The surface of the mycobacterial growth inhibitor PemK covered by this antibody Fv was a patchwork: the N-terminal loop, a helix offering an arginine and a tyrosine, exposed strand residues, and a loop running from a lysine to a proline.

Target sequence: MALKTIQYRGVYQVLDTDLRLHPHPDDRNQKDTNKKRYFVVLSNREVCYSDDWKYVVGCPTSTDDDQATEYCVHAPKGAGNLPQDCWIRVPAVQPLDKSVLHKGQYCGELKGDPRERLEEAIVDMIGLLT

Starting Fv: VH: DVQLQESGPSLVKPSQTLSLTCSVTGDSISDGQWSWIRKFPGNRLEYMGYVFESGDTAYNPSLKSRISITRDTSKNQYYLDLNSVTTEDTATYYCANDNLEYWGQGTLVTVSA VL: DIVLTQSPATLSVTPGNSVSLSCRASQSVEAMLHWYQQKSHESPRLLIKYADTLESGIPSRFSGSGSGTDFTLSINSVETEDFGMYFCQQFHNGEYTFGGGTKLEIK

Backbone model:
């Protein structure tokens, strides 16, 4: 079931090793090359759907709620087909090669209130609210 | 109050193409993904595939060479084409939204000579 | 290929009694499993999403449990409108499959 385009506000499971993450103190040895997490796409539709663009921008997630910061957005179980509650780490917004998402696993589209809160948080964090 | 309604022929001859339409009201098919499912005699359900707002599609591998799902956003409709049908394609065909929360009423398609 | 095996295939019950329906996956699907009901000449209806979350508008006598490979749909005090087919469906790793179903019928 391979998709040829990146889906707008898509939620993808990807390998941790393909992301720029701040390591948890207990995980500093990088021994689990099979560890996965979800990544939520933030790029606009043209960037997502056109082969002219090799990268998207998005945010990784975490299930560790005691690490949540002001800009992290709660994604309840079922948001984007997520199987459990997690936090979208907006401060970790980053570019990602589309090939990483194609190699990963599409889960679903983020919709509704979590999507709105995510969009507001990114606009605020990058300084576009006046 | 999303509503989906399947339409198309109820009888198709072997080797022909089965073509169905799903008409959607109460939501725009310009967003999300839109699915086709079928139920065989004997109550077995099969997920056939879906189309996204991008026009991208995903198909059940068992159908990949025969299936096409397309859409027309100006009519708020999406379509199923299943090529080269046999009597084993006799089933009730359903359209559904992306979380399979809303289903059409289903349309029985019989493949018979 | 993730195969969902539902058991029993048919379950006969007297209204007022409680039942449990089983769905077993050939490999872990985490909590990415839904339950549907289909009554005679009706479309499938979503009952339980993500293994244990009751869909809005579904009576509280329905509940779901499990994760990984073993899942259960429970119906407390079965009512006459509950008879019909019940299907589990998984969507883990982008593979969408249904179980073979359990027919709930009056004893």
């Amino acid at each position: 079931m391979a998709l040829k385009t990146i889906q707008y506000r898509g939620v993808y499971q990807v390998l941790d090793t393909d992301l720029r993450l701040h390591p948890h103190p207990d995980d500093r040895n990088q021994k689990d090359t099979n560890k996965k997490r979800y990544f939520v796409v933030l790029s606009n539709r043209e960037v997502c759907y056109s082969d002219d663009w090799k990268y998207v921008v998005g945010c990784p997630t975490s299930t560790d709620d005691d690490q949540a910061t002001e800009y992290c957005v709660h994604a309840p179980k079922g948001a984007g087909n997520l199987p459990q509650d997690c936090w979208i780490r907006v401060p970790a917004v980053q570019p990602l090669d589309k090939s990483v998402l194609h190699k990963g696993q599409y889960c679903g589209e983020l919709k509704g209130d979590p999507r709105e809160r995510l969009e507001e948080a990114i606009v605020d964090m990058i300084g576009l609210l006046t | 109050d999303v509503q989906l309604q399947e339409s198309g022929p109820s009888l198709v001859k072997p080797s022909q193409t089965l073509s169905l339409t799903c008409s959607v009201t109460g939501d725009s098919i310009s967003d999300g993904q839109w699915s086709w499912i079928r139920k065989f005699p004997g109550n077995r359900l099969e997920y056939m595939g879906y189309v996204f707002e991008s026009g991208d599609t995903a198909y059940n591998p068992s159908l990949k060479s025969r299936i096409s799902i397309t859409r027309d956003t100006s009519k708020n409709q999406y379509y199923l084409d299943l090529n080269s049908v046999t009597t084993e394609d006799t089933a009730t065909y359903y359209c559904a939204n992306d979380n399979l929360e809303y289903w059409g009423q289903g349309t029985l398609v019989t493949v018979s000579a | 290929d993730i195969v969902l095996t539902q058991s029993p295939a048919t379950l006969s019950v007297t209204p007022g009694n409680s039942v449990s329906l089983s769905c077993r996956a050939s490999q872990s699907v985490e909590a990415m499993l839904h339950w549907y009901q289909q009554k005679s000449h009706e479309s499938p209806r979503l009952l339980i999403k993500y293994a244990d979350t009751l869909e809005s508008g579904i009576p509280s006598r329905f509940s779901g449990s499990g994760s990984g490979t073993d899942f259960t749909l429970s119906i407390n005090s079965v009512e006459t409108e509950d008879f019909g087919m019940y299907f589990c469906q998984q969507f883990h790793n982008g593979e969408y499959t249904f179980g073979g179903g359990t027919k709930l019928e009056i004893k």

All structures, and every verdict on whether a change helped or hurt binding, were computed rather than measured. Numbering is sequential along each chain. Binder residues are marked VH or VL, and unmarked ones belong to PemK. Each variant was compared with the reference, meaning the best design up to that point.

## VH Phe52 to Lys, Glu53 to Phe and Asp98 to Arg

Carrying these three changes, the Fv was predicted to be a far weaker binder than the starting reference. Originally, VH Phe52 lay against Leu3, Gln7 and Tyr106, while VH Glu53 and VH Asp98 formed salt bridges with Arg45 and Lys111, respectively. The variant could not be placed reliably on PemK. Losing an aromatic contact and both charge pairs was a plausible cause, though no single change could be blamed.

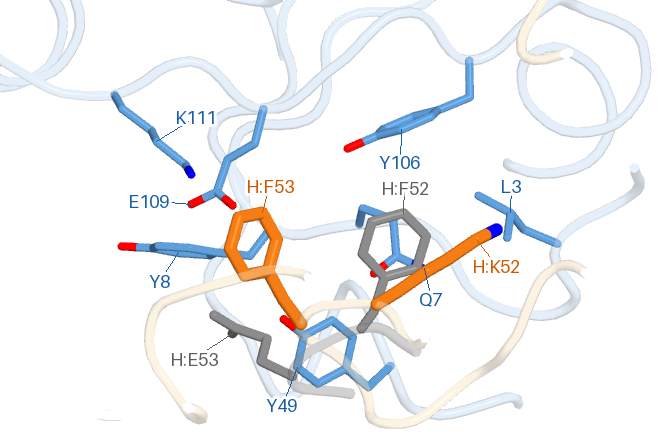
VH Phe52 to Lys and Glu53 to Phe, overlaid on the earlier pose near Leu3, Gln7, Tyr49 and Tyr106, with old side chains gray, new ones orange and target residues blue. These views use one predicted model apiece and draw its polar contacts as dashes; a bond that most other predictions lack is treated as absent in the text.

## VH Ala58 to Val

When VH Ala58 became Val, predicted binding tightened, and this variant became the reference. The alanine in CDR-H2 had rested on Met1, whereas valine only grazed Met1 and Leu3. Hydrogen bonds appeared elsewhere, from VH Gln33 to Tyr106 and from VH Asp56 to Gln7, so the benefit may have been indirect.

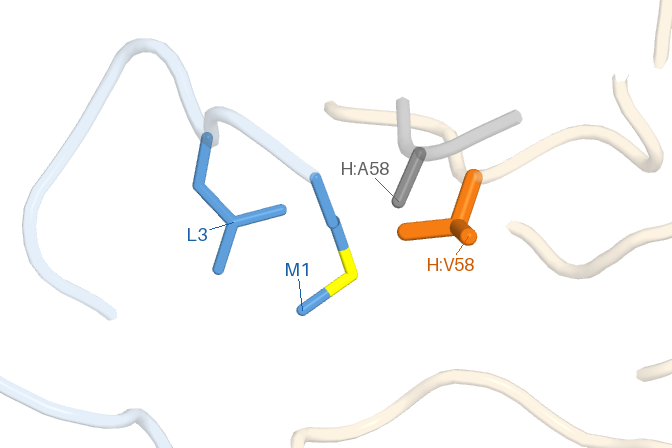
VH Ala58 to Val beside Met1 and Leu3.

## VL Tyr50 to Gln

The VL Tyr50 to Gln variant was predicted to bind about equally well, and the reference stayed. This CDR-L2 tyrosine lay along Lys77, Gly78 and Asn81, hydrogen bonding to each. Glutamine still packed against the first two and bonded to Lys77 and Asn81, suggesting that a polar side chain could stand in for the ring.

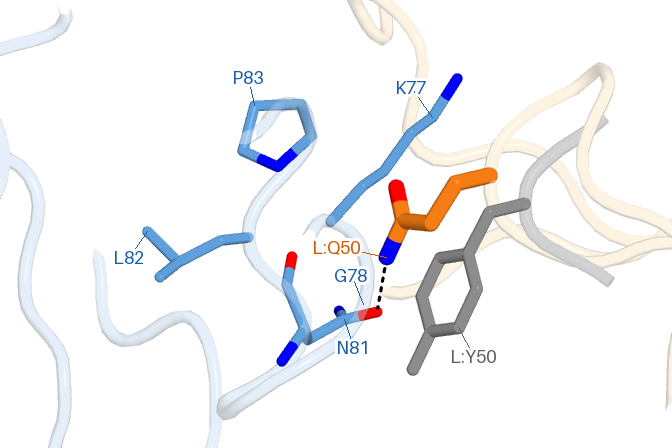
VL Tyr50 to Gln with Lys77, Gly78 and Asn81.

## VH Glu53 to Tyr

With VH Glu53 changed to Tyr, the target was expected to be held more weakly. Tyrosine still leaned on the helix at Arg45 and Tyr49, but lost the salt bridge to the former and the hydrogen bond to the latter. Packing alone apparently could not replace the carboxylate, and glutamate stayed.

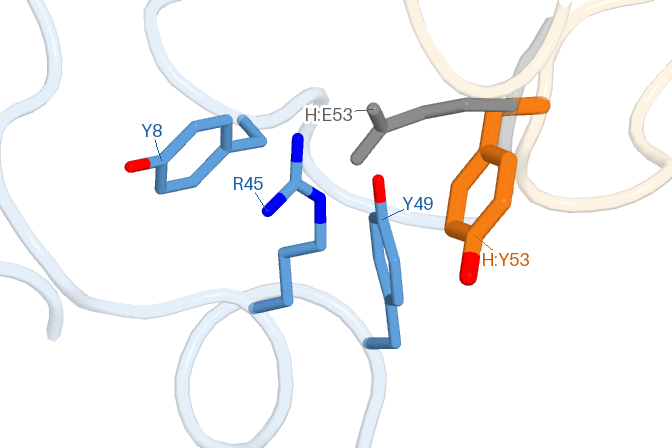
VH Glu53 to Tyr next to Arg45 and Tyr49.

## VL Tyr50 to Glu

Carrying VL Tyr50 to Glu, the Fv was modelled as a stronger binder and became the reference. Glutamate kept the main-chain hydrogen bond to Lys77 and the packing against Lys77 and Gly78, while giving up the bond to Gly78 and the contacts with Asn81. Those losses did not explain a gain. A negative charge near Lys77 may have helped, although no new salt bridge appeared.

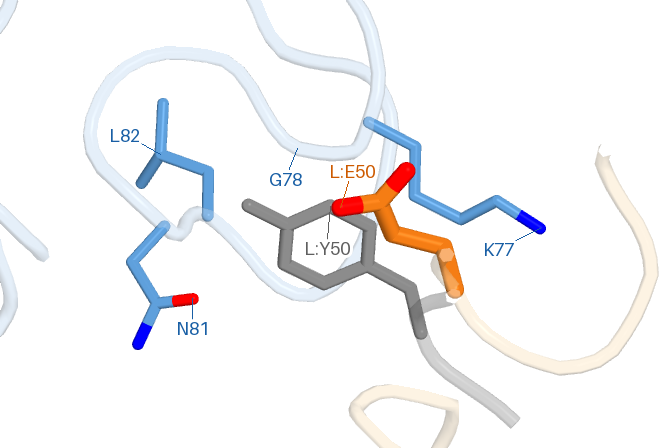
VL Tyr50 to Glu near Lys77, Gly78 and Asn81.

## VL Met32 to Arg

Changing VL Met32 to Arg loosened predicted binding, so the reference stood. In CDR-L1, methionine had covered Asn81, Leu82 and Pro83. Arginine added hydrogen bonds to Tyr38 and the Asn81 backbone but let go of Leu82. In this background, the new bonds perhaps failed to repay the cost of stripping water from a charged group.

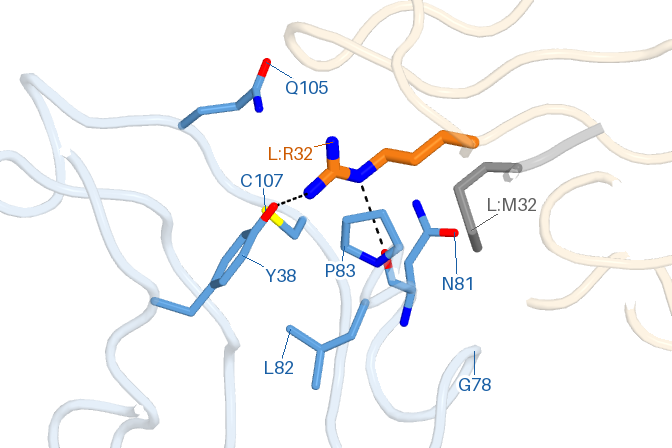
VL Met32 to Arg among Tyr38, Asn81, Leu82 and Pro83.

## VH Gly32 to Ala, Tyr50 to Asn and Asp98 to Trp

This triple variant was predicted to bind far worse and was dropped. In the reference, the VH Gly32 backbone bonded to Glu109, VH Asp98 paired with Lys111, and VH Tyr50 had no consistent partner on PemK. No dependable binding geometry emerged for the variant. A bulky indole replacing a salt bridge was one suspect, but the changes were not separated.

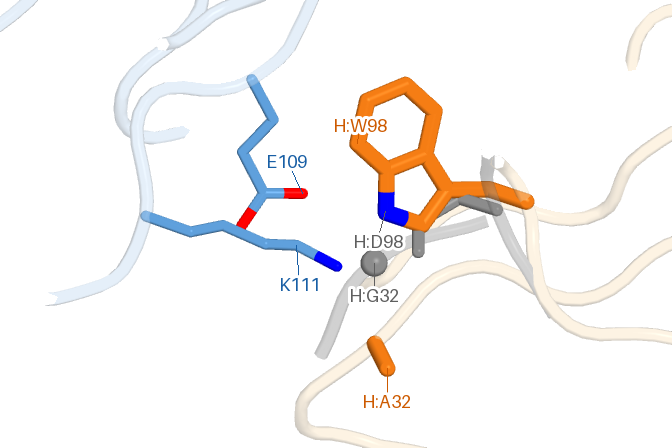
VH Gly32 to Ala and Asp98 to Trp, overlaid on the earlier pose beside Glu109 and Lys111.

## VH Ser54 to His

With VH Ser54 changed to His, the computed hold on PemK was far weaker, and serine stayed. Serine had bonded to Gln7 while sitting against Tyr49. Histidine still touched Tyr49 but bonded to Thr5 instead, and nearby VH Asp56 lost its hydrogen bonds to Gln7 and the Lys4 backbone. The ring probably crowded this polar network.

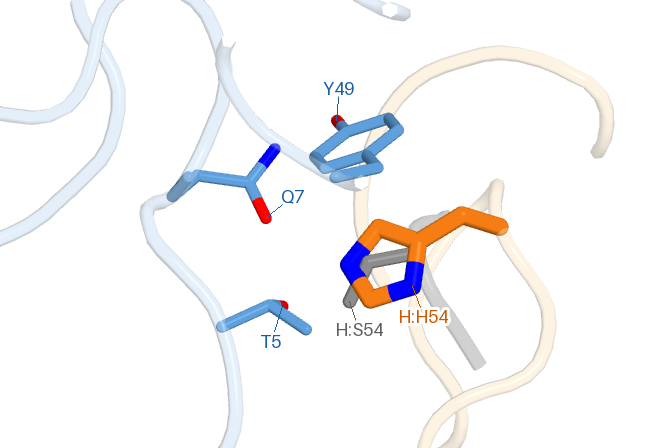
VH Ser54 to His with Thr5, Gln7 and Tyr49.

## VH Gly32 to Asp

Carrying VH Gly32 to Asp, the Fv was predicted to bind much like the reference, which it did not replace. Glycine's backbone bond to Glu109 gave way to a salt bridge with Lys111, but the new CDR-H1 carboxylate also sat close to that of Glu109. Gains and losses may have roughly cancelled.

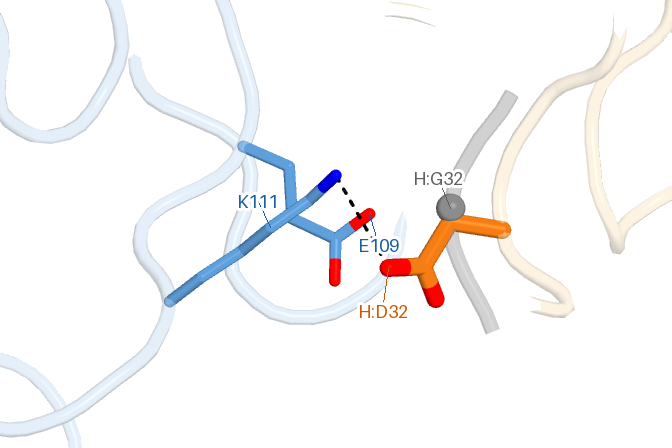
VH Gly32 to Asp near Glu109 and Lys111.

## VL Phe91 to Tyr

When VL Phe91 became Tyr, modelled binding loosened, and the change was discarded. The CDR-L3 phenylalanine had only brushed Asn81 and Cys107. Tyrosine settled against Asn81 while VL Met32 lost its own contact there, so the added hydroxyl may have displaced a useful neighbour.

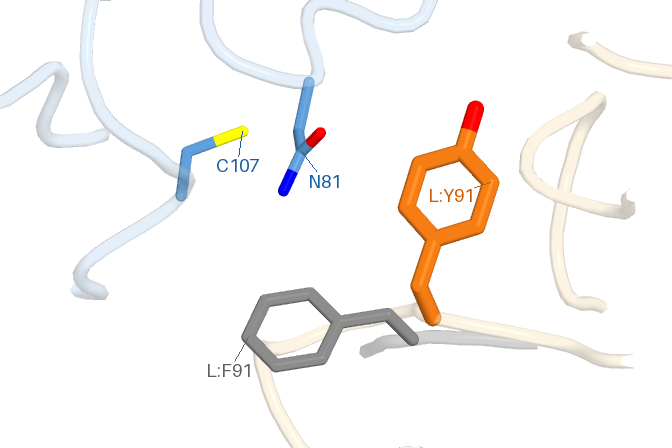
VL Phe91 to Tyr beside Asn81 and Cys107.

## VL Ala31 to Pro

The VL Ala31 to Pro variant bound worse in the prediction and was not kept. Proline packed against Lys77 and Pro83, which alanine had scarcely reached, so the contacts did not account for the result. Its rigid ring might have strained CDR-L1.

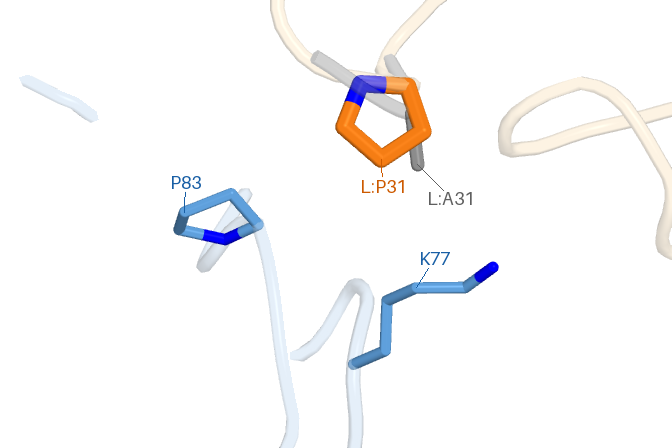
VL Ala31 to Pro with Lys77 and Pro83.

## VH Val58 to Tyr

With VH Val58 changed to Tyr, PemK was expected to be held less tightly, so valine remained. In this reference valine rested on Met1, whereas tyrosine found no lasting contact with the target. The site seemed to suit a compact aliphatic group better than a long aromatic one.

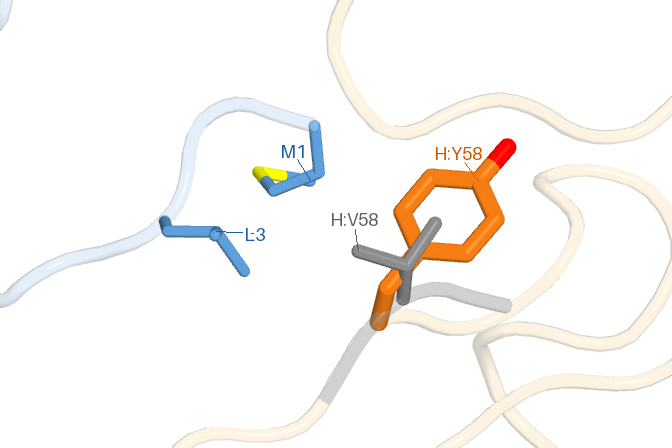
VH Val58 to Tyr near Met1 and Leu3.

## VH Gly32 to Asp, VL Met32 to Arg and VL Glu50 to Tyr

Carrying all three changes, the Fv was predicted to be a stronger binder and became the reference. VL Arg32 again gave up Leu82 and bonded to Tyr38 and the Asn81 backbone, while the restored VL Tyr50 regained its bonds to Asn81 and the Gly78 backbone. VH Asp32 sat near Glu109, with neither glycine's backbone bond nor a salt bridge to Lys111.

The single changes would not have suggested this outcome: the aspartate had been neutral, the arginine harmful, and the tyrosine inferior to glutamate. VL Arg32 and VL Tyr50 may have cooperated around Asn81, but no variant isolated that pair.

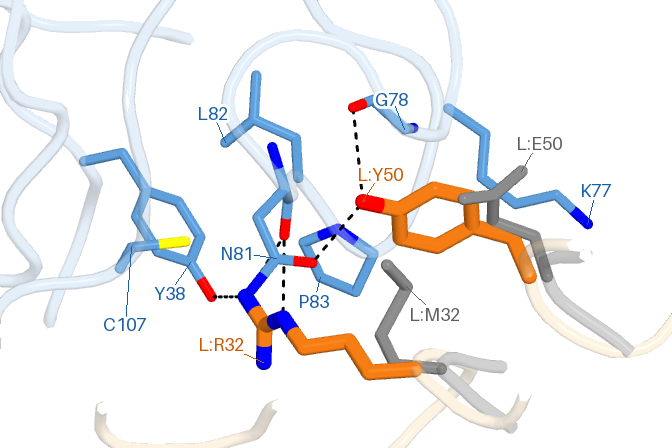
VL Met32 to Arg and Glu50 to Tyr with Tyr38, Lys77, Gly78, Asn81 and Pro83.

## VL Tyr50 to Pro

Changing VL Tyr50 to Pro made predicted binding far looser, and tyrosine stayed. Proline still touched Lys77 and Gly78 but made none of the hydrogen bonds. Tyrosine, glutamine and glutamate had all bonded to Lys77 through their main chain, and proline's missing amide hydrogen or restricted backbone probably prevented this.

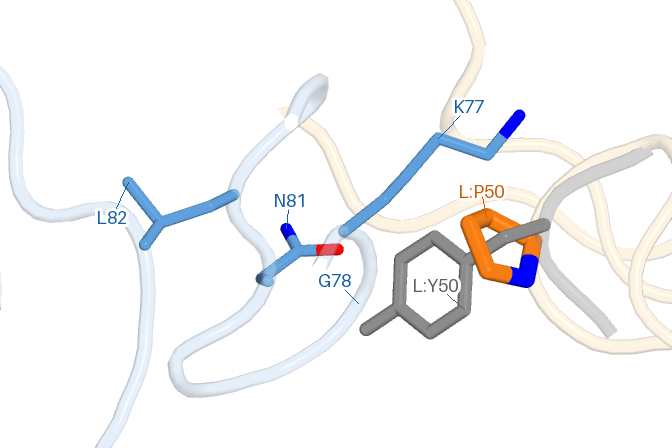
VL Tyr50 to Pro beside Lys77, Gly78 and Asn81.

## VH Ser54 to Glu

The VH Ser54 to Glu variant was computed to bind far worse and was rejected. Like serine in this reference, glutamate bonded to Thr5 and Gln7 and lay against Tyr49, so its own contacts did not explain the drop. As with histidine, however, VH Asp56 lost its bond to Gln7, again suggesting too little room for a larger residue.

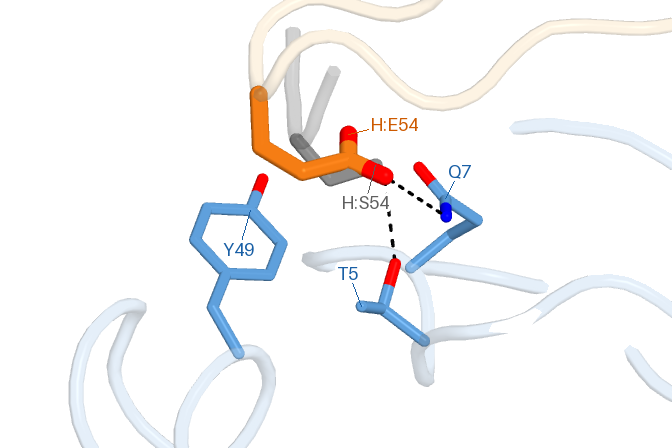
VH Ser54 to Glu among Thr5, Gln7 and Tyr49.

## The resulting design and what PemK wants

The best design overall combined VH Gly32 to Asp, VH Ala58 to Val and VL Met32 to Arg, with VL Tyr50 back as it began. It was predicted to bind far better than the starting Fv.

Final sequence: VH: DVQLQESGPSLVKPSQTLSLTCSVTGDSISDDQWSWIRKFPGNRLEYMGYVFESGDTVYNPSLKSRISITRDTSKNQYYLDLNSVTTEDTATYYCANDNLEYWGQGTLVTVSA VL: DIVLTQSPATLSVTPGNSVSLSCRASQSVEARLHWYQQKSHESPRLLIKYADTLESGIPSRFSGSGSGTDFTLSINSVETEDFGMYFCQQFHNGEYTFGGGTKLEIK

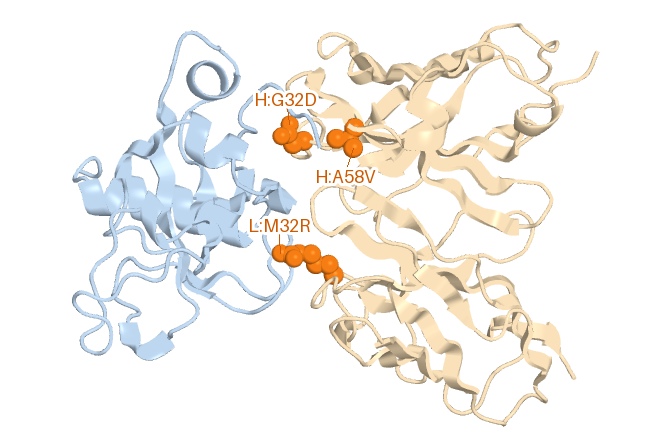
The whole final complex, with PemK pale blue, the Fv pale orange and side chains that differ from the start as orange spheres.

On VH, the predictions favored a closely fitted CDR-H2: an acid at position 53 for Arg45 and Tyr49, a small serine at 54 beside the network that VH Asp56 made with Lys4, Thr5 and Gln7, and a compact valine at 58 for Met1. They also supported keeping the VH Phe52 ring against Leu3, Gln7 and Tyr106, and the VH Asp98 charge facing Lys111, although these two were only changed alongside others.

On VL, they favored hydrogen bonding to the loop from Lys77 to Pro83, with VL Asp52 paired to Lys77 and phenylalanine retained at 91. VL positions 32 and 50 seemed best chosen together: methionine worked best with glutamate, while arginine did well with tyrosine when VH Asp32 was also present.

The predictions argued against larger residues at VH 54, tyrosine at VH 53, VH 58 or VL 91, and proline at VL 31 or VL 50.